Interviewer: What is the target?

Designer: The C-terminal sensor domain of a DeoR-like transcriptional repressor from Gammaproteobacteria.

Interviewer: And the site?

Designer: An exposed strand and the largely hydrophobic surface beside it, which a 65-residue minibinder meets with helices, loops and a strand of its own. Every structure and binding effect here comes from computation, with nothing measured.

Interviewer: The target sequence is MLKDAPCEVILLGGVYQKKSESMVGPLTRQCIQQVHFSKAFIGIDGWQPETGFTGRDMMRTDVVNAVLEKECEAIVLTDSSKFGAVHSYSIGPVERFNRVITDSKIRASDLMHLEQSKLTVHVVDI

The starting binder, our initial reference, is MRILTEAEMEEILYRMAVRRFAEAQGVSDELLALFMEVIEEDRKKGRKPRPDLGDDLGVFLIDKN

A model of the two together, with the target as the first chain:
Amino acid sequence: MLKDAPCEVILLGGVYQKKSESMVGPLTRQCIQQVHFSKAFIGIDGWQPETGFTGRDMMRTDVVNAVLEKECEAIVLTDSSKFGAVHSYSIGPVERFNRVITDSKIRASDLMHLEQSKLTVHVVDI
Amino acid sequence: MRILTEAEMEEILYRMAVRRFAEAQGVSDELLALFMEVIEEDRKKGRKPRPDLGDDLGVFLIDKN
């Protein structure tokens, strides 16, 4: 039965989490090991220099961390409101990421700390 | 209504997937435009977005090929 899934159906194992509209759980993590990609664009819930990137949902954060274990370019895509926030679950480490894409409302201090972490930061004027 | 080519349909599906992911992150239209520019470089090299896989994971993925 599990071996019957055609590519276009793509049945990733795990639990469907309605609030994130995503598959989560240990089986989802296991399925990620079997797929390959060159880049992953990843959302975050918070960032501070002391804690790095963070998420507010344990199961979603674990899926993100499983993606980060893959050989790929990891790119944060987020609006600037997330900088300065801290949530319960760590995403990372910060050094695993290659780029951050955000908007010009990011505080100068946060931008400076991101750049000190050797991330390439792309800032869009808004 | 007119019949879309396969290429036109693929472009619409790509734009829908990009917008869906960007809206989930709460980003502005300006940030969405930069996001699309970044992806376009990979598309020109034949590395296509994988919304079929990334949507299930809550991320936006670009394949290796």

Binder Phe21, in the first helix, rests against target Phe41 and Leu77. Is Phe21 to Val a good or bad idea for binding?

Designer: Bad; predicted binding drops sharply. The mutant has no reliable pose. Valine is probably too short to cover the patch that the ring fills.

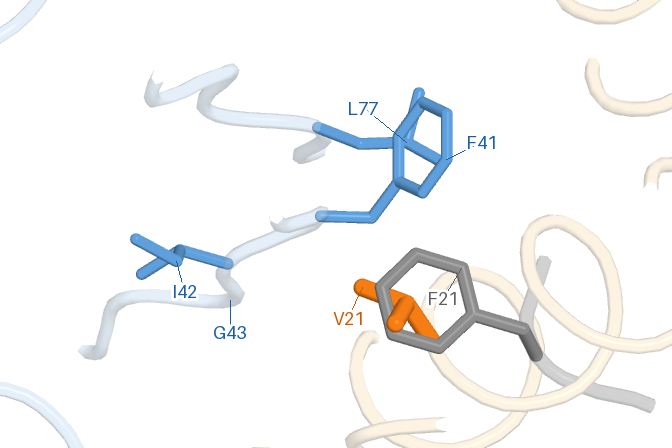
Binder Phe21 to Val near target Phe41 and Leu77, with the old side chain gray, the new one orange and target residues blue. Each close-up shows one of several predicted models, with close polar atoms joined by dashes; the text follows the consensus of the predictions, so the two can differ.

Interviewer: Categorise Phe21 to Lys, at that same contact: affinity-enhancing, reducing or neutral?

Designer: Strongly affinity-reducing, by prediction. Again no convincing complex forms. Lysine is longer but brings charge to a greasy patch, so both mutants suggest a need for hydrophobic bulk.

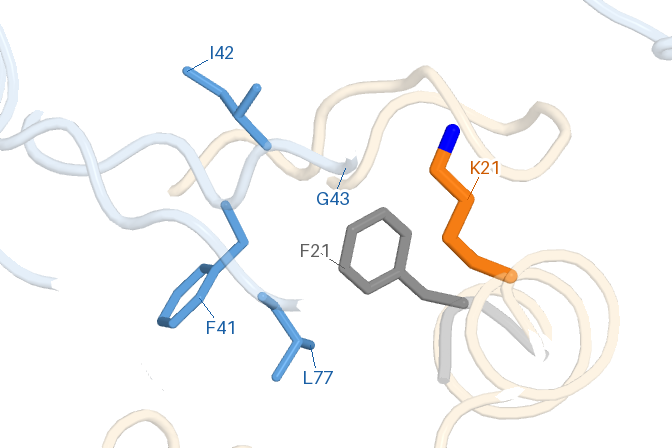
Binder Phe21 to Lys near target Phe41 and Leu77.

Interviewer: Binder Ser28, in a loop, just grazes target Ile126. True or false: with Ser28 to Val, it binds less well than the reference.

Designer: True, it is predicted to bind far less well. The pose becomes uncertain, which so faint a contact cannot explain. Serine may cap the start of the binder's second helix, something valine cannot do.

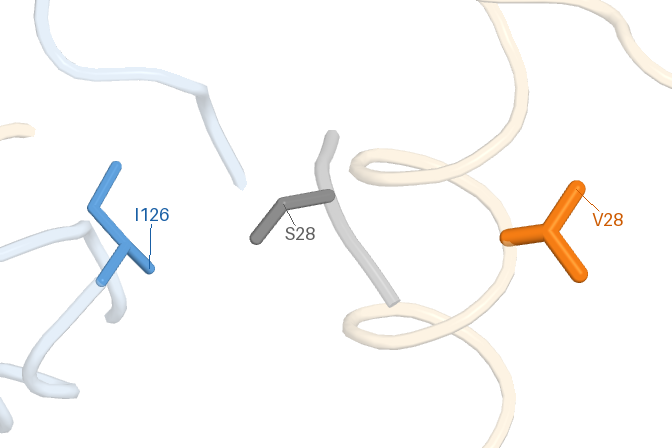
Binder Ser28 to Val, laid onto the earlier pose, near target Ile126.

Interviewer: Binder Asp63, just past the strand, hydrogen-bonds through its backbone to target Ser38. Tighter or looser after Asp63 to Tyr?

Designer: Much looser, as modelled. No dependable pose emerges. Tyrosine keeps the same backbone atoms, so perhaps its bulk or the lost charge unsettles the loop.

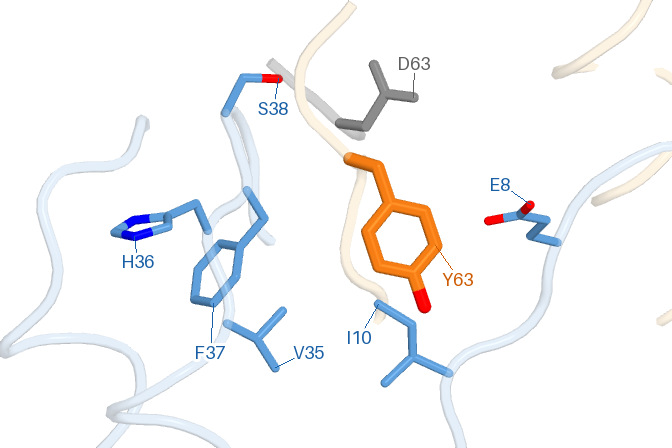
Binder Asp63 to Tyr near target His36, Phe37 and Ser38.

Interviewer: Binder Leu57, in the loop before the strand, touches target Leu12 and Ile32, and its backbone bonds to target Arg60. Is binding better after Leu57 to Asn, or not?

Designer: Better, the prediction says, and this becomes the reference. Asn57 lies against target Val63. Binder Gln25 gains a backbone hydrogen bond with target Asp79, and binder Leu61 reaches target Val67. Asparagine readily adopts unusual turn geometries, which may let the binder seat better.

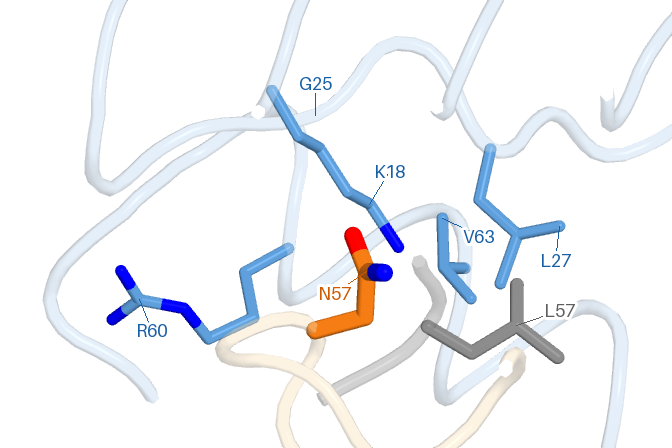
Binder Leu57 to Asn, with the old binder laid onto the new pose, near target Arg60 and Val63.

Interviewer: Binder Val27, in the loop between the helices, contacts target Leu77 and Thr78. Does Val27 to Leu bring stronger binding than the reference?

Designer: Yes, stronger binding is predicted, so Leu27 joins Asn57 in the reference. The partners stay the same, but leucine's longer reach probably fills the space more snugly.

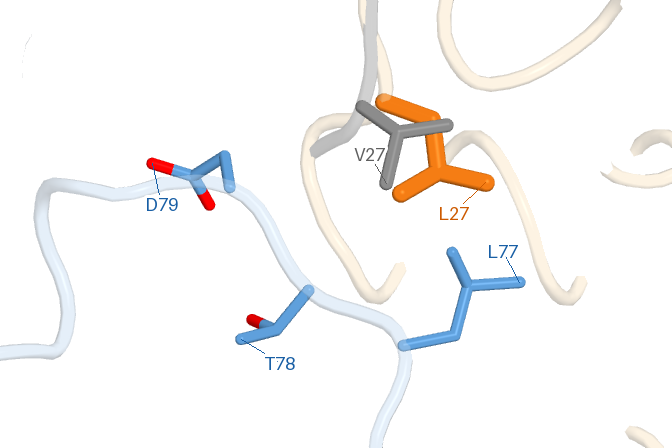
Binder Val27 to Leu near target Leu77, Thr78 and Asp79.

Interviewer: Binder Leu31, in the second helix, sits against target Thr102, Asp103 and Val124. Leu31 to Gln: good idea or bad?

Designer: Neither, really. Predicted binding holds about steady, and leucine stays. Glutamine still touches target Val124 and hydrogen-bonds to the backbone of target Thr78, plausibly offsetting the packing it gives up.

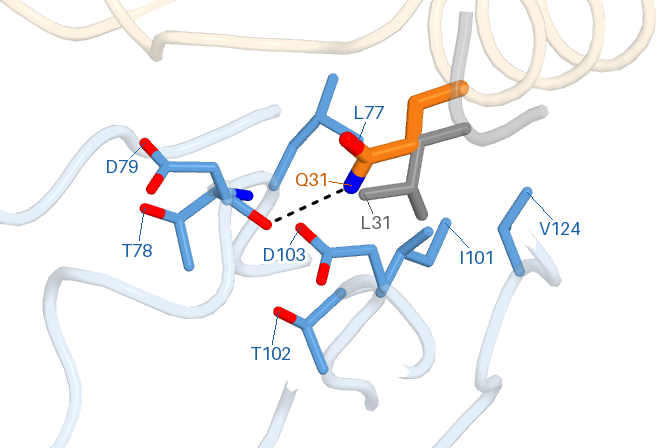
Binder Leu31 to Gln near target Thr78, Thr102, Asp103 and Val124.

Interviewer: Binder Leu4, in the opening loop, has no lasting target contact. How would you categorise Leu4 to Met?

Designer: Roughly affinity-neutral in the prediction, so it isn't kept. Methionine finds no steady partner either, though binder Leu31 picks up target Ile101. A similar side chain outside the interface presumably changes little.

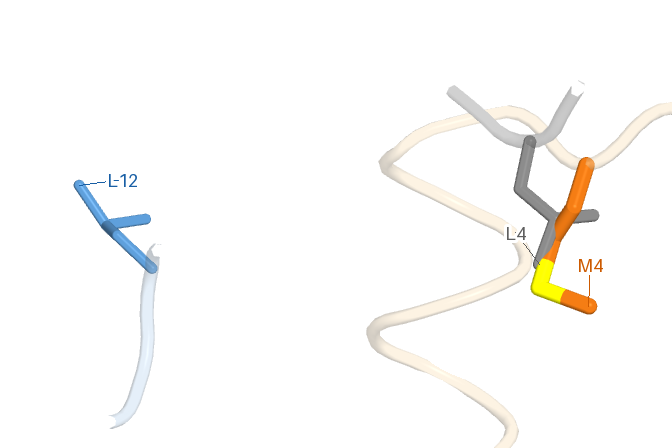
Binder Leu4 to Met near target Leu12.

Interviewer: Binder Asn57 now leans on target Val63. True or false: Asn57 to Val leaves binding weaker than the reference.

Designer: True, it is expected to be much weaker. No trustworthy pose remains. Hydrophobicity alone is an unlikely cause, since leucine allowed a pose. Valine branches right beside the backbone and may resist a turn that leucine tolerates and asparagine favors.

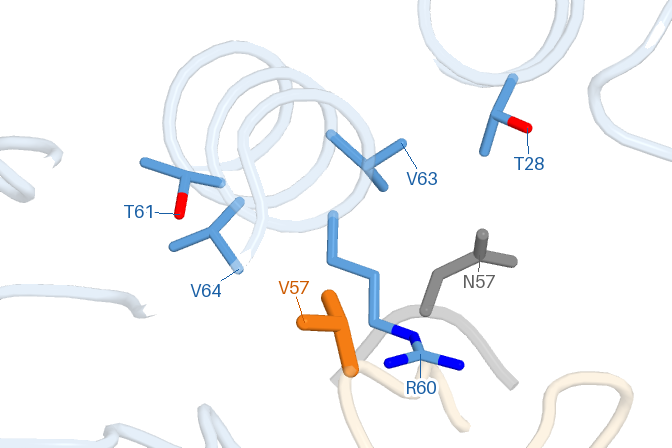
Binder Asn57 to Val, laid onto the earlier pose, near target Arg60, Val63 and Val64.

Interviewer: Binder Phe35, in the second helix, presses on target Phe41 and Leu77. Tighter or looser with Phe35 to Trp?

Designer: Tighter, by prediction, and Trp35 enters the reference. It keeps both partners, while binder Gln25 gains a hydrogen bond to target Thr78 and binder Leu31 leaves target Asp103. The larger ring likely covers the hydrophobic patch more fully.

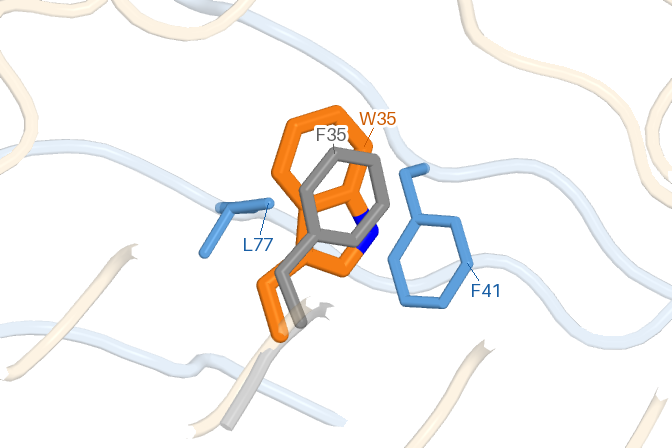
Binder Phe35 to Trp near target Phe41 and Leu77.

Interviewer: Binder Asp52, in the long loop, makes no consistent target contact. Is binding better after Asp52 to Leu?

Designer: No, it is computed to be far worse. Leucine reaches target Ile10 and Leu12, but the pose shifts. Binder Phe21 loses target Ile42 and Gly43, and binder Gln25 loses its bond to the backbone of target Ile44. The new greasy contact may pull the binder out of its seat.

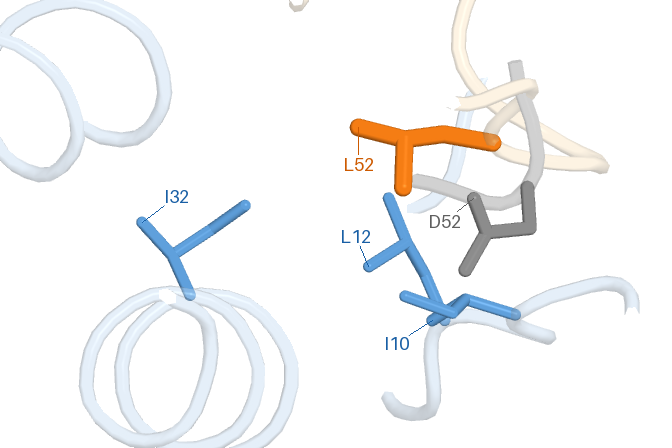
Binder Asp52 to Leu near target Ile10, Leu12 and Ile32.

Interviewer: Binder Glu11, in the first helix, also lacks a regular target partner. Does Glu11 to Gln strengthen binding?

Designer: No, predicted binding weakens. Gln11 stays clear of the target, yet binder Phe21 and Gln25 lose those same contacts, while binder Leu31 gains target Ile101 and binder Asn57 gains target Pro26. The contacts don't show why this distant charge matters.

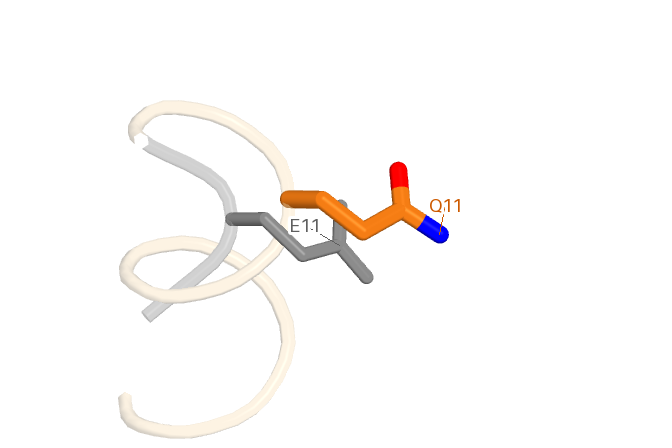
Binder Glu11 to Gln, with no target residue close enough to draw.

Interviewer: Binder Asp42, in the second helix, forms a salt bridge with target Lys39. Is Asp42 to Asn a good idea?

Designer: A bad one; modelled binding falls steeply. The binder has no credible placement. Asparagine is nearly the same shape but neutral, which points to the charge pairing as important.

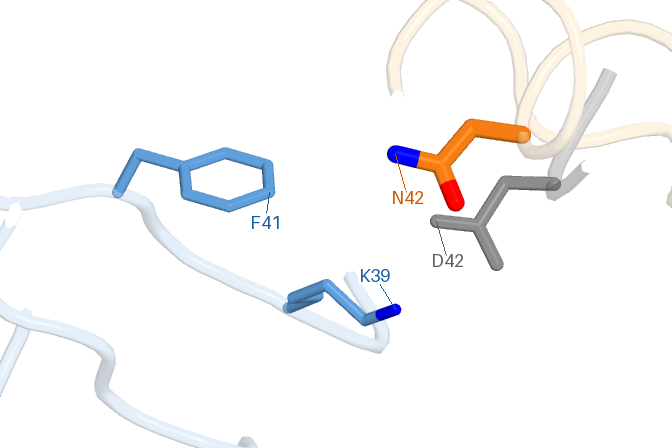
Binder Asp42 to Asn, laid onto the earlier pose, near target Lys39 and Phe41.

Interviewer: Binder Leu61, on the strand, nestles against target Phe37, Ala40 and Val67. Which category for Leu61 to Val?

Designer: Affinity-reducing, as predicted for this mutant. Valine keeps target Phe37 and Ala40 but misses Val67. The pose moves, and binder Phe21 comes away from target Phe41, Ile42 and Gly43. Valine suits strands, but seems too short here.

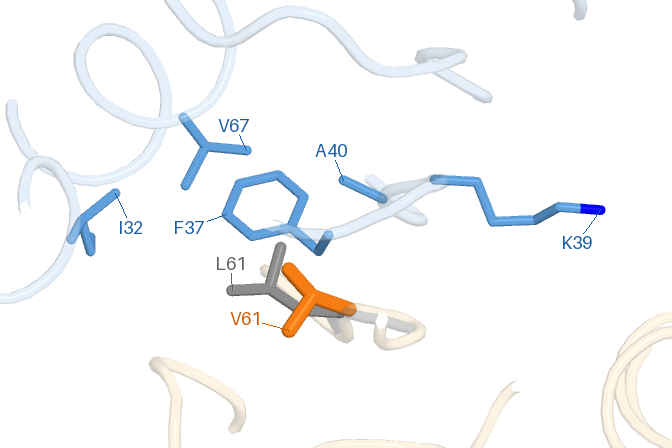
Binder Leu61 to Val near target Phe37, Ala40 and Val67.

Interviewer: Back to binder Asp63 and its backbone bond to target Ser38. True or false: Asp63 to His binds less well than the reference.

Designer: True, by a wide predicted margin. Histidine only brushes target His36, Phe37 and Ser38, and the binder shifts, losing contacts at its Phe21 and Gln25. Taken with tyrosine, this suggests the loop prefers something small or acidic to a ring.

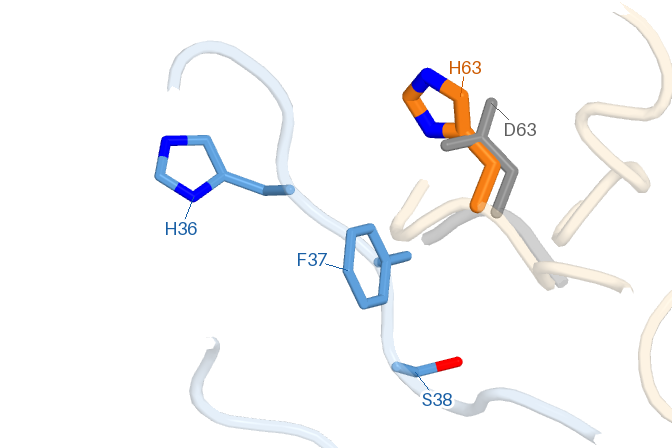
Binder Asp63 to His near target His36, Phe37 and Ser38.

Interviewer: Binder Phe60, on the strand, pairs its backbone with target Phe41 and lies against that side chain too. Tighter or looser after Phe60 to Ala?

Designer: Far looser, the model predicts. It finds no settled pose. Alanine could still make the backbone bond, so the ring's packing probably helps hold the strand in place.

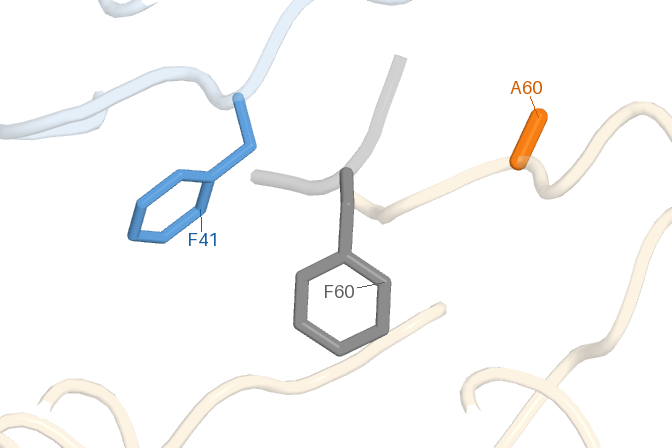
Binder Phe60 to Ala, laid onto the earlier pose, near target Phe41.

Interviewer: Binder Leu13, in the first helix, has no persistent target contact. Is binding better with Leu13 to Ile, or not?

Designer: Not better; it is predicted to be about unchanged, and leucine stays. Isoleucine makes no steady contact either, although binder Phe21 loses target Ile42. The swap is probably mild enough to absorb.

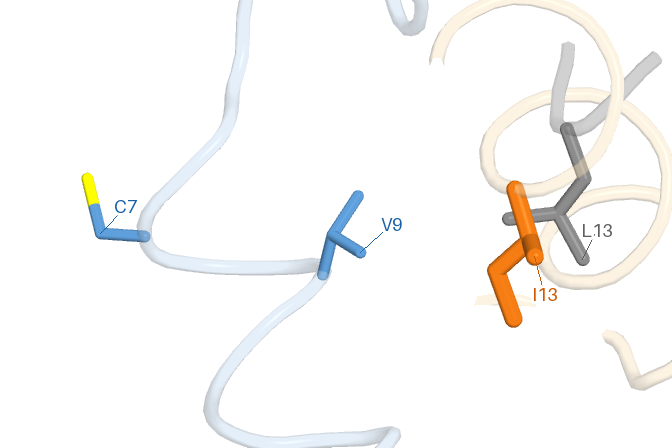
Binder Leu13 to Ile near target Cys7 and Val9.

Interviewer: Binder Leu31 now touches target Leu77, Thr102 and Val124. Does Leu31 to Tyr give stronger binding than the reference?

Designer: No, computed binding weakens greatly. Tyrosine holds no steady target contact, the pose changes, and binder Phe21 loses target Phe41, Ile42 and Gly43. Since glutamine is tolerated, size and rigidity are likelier problems than polarity.

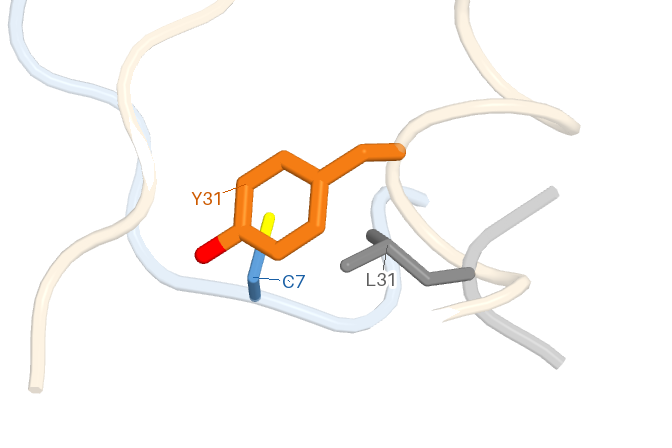
Binder Leu31 to Tyr, with the old binder laid onto the new pose, near target Cys7.

Interviewer: Which design comes out best overall?

Designer: The one combining Leu57 to Asn, Val27 to Leu and Phe35 to Trp. It is predicted to bind far better than the start, with a confidently modelled interface.

Its sequence is MRILTEAEMEEILYRMAVRRFAEAQGLSDELLALWMEVIEEDRKKGRKPRPDLGDDNGVFLIDKN

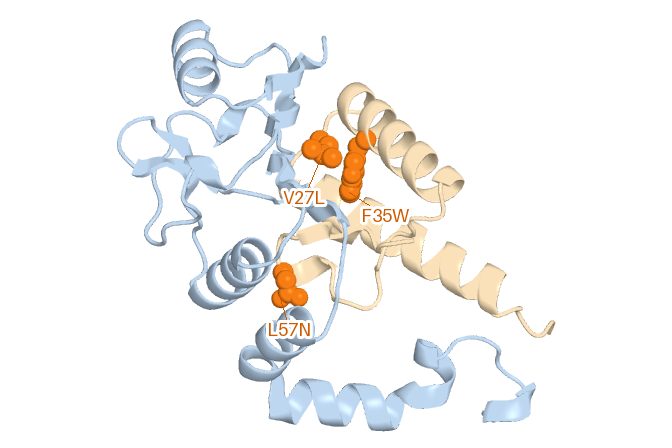
The whole final complex, with the target pale blue, the binder pale orange and side chains that differ from the start as orange spheres.

Interviewer: So what does this target want from a binder?

Designer: The predictions favor a binder strand, through Phe60 and Ile62, paired with the target's backbone at Ser38, Lys39 and Phe41. They favor large hydrophobic groups around target Phe41 and Leu77, supplied by binder Phe21, Trp35, Phe60 and Leu27, with binder Leu61 long enough to reach target Val67. Binder Asp42 supplies a negative charge for target Lys39, and binder Gln25 hydrogen-bonds to target Ile44, Thr78 and Asp79. Binder position 57 does best with asparagine, while 31 takes a medium, flexible side chain.

They disfavor shrinking binder Phe21, Phe60 or Leu61, a lysine at 21, neutralising Asp42, valine at 28 or 57, and rings at 31 or 63. Binder Glu11 and Asp52 are also best kept, since even residues with no steady target contact can affect predicted binding.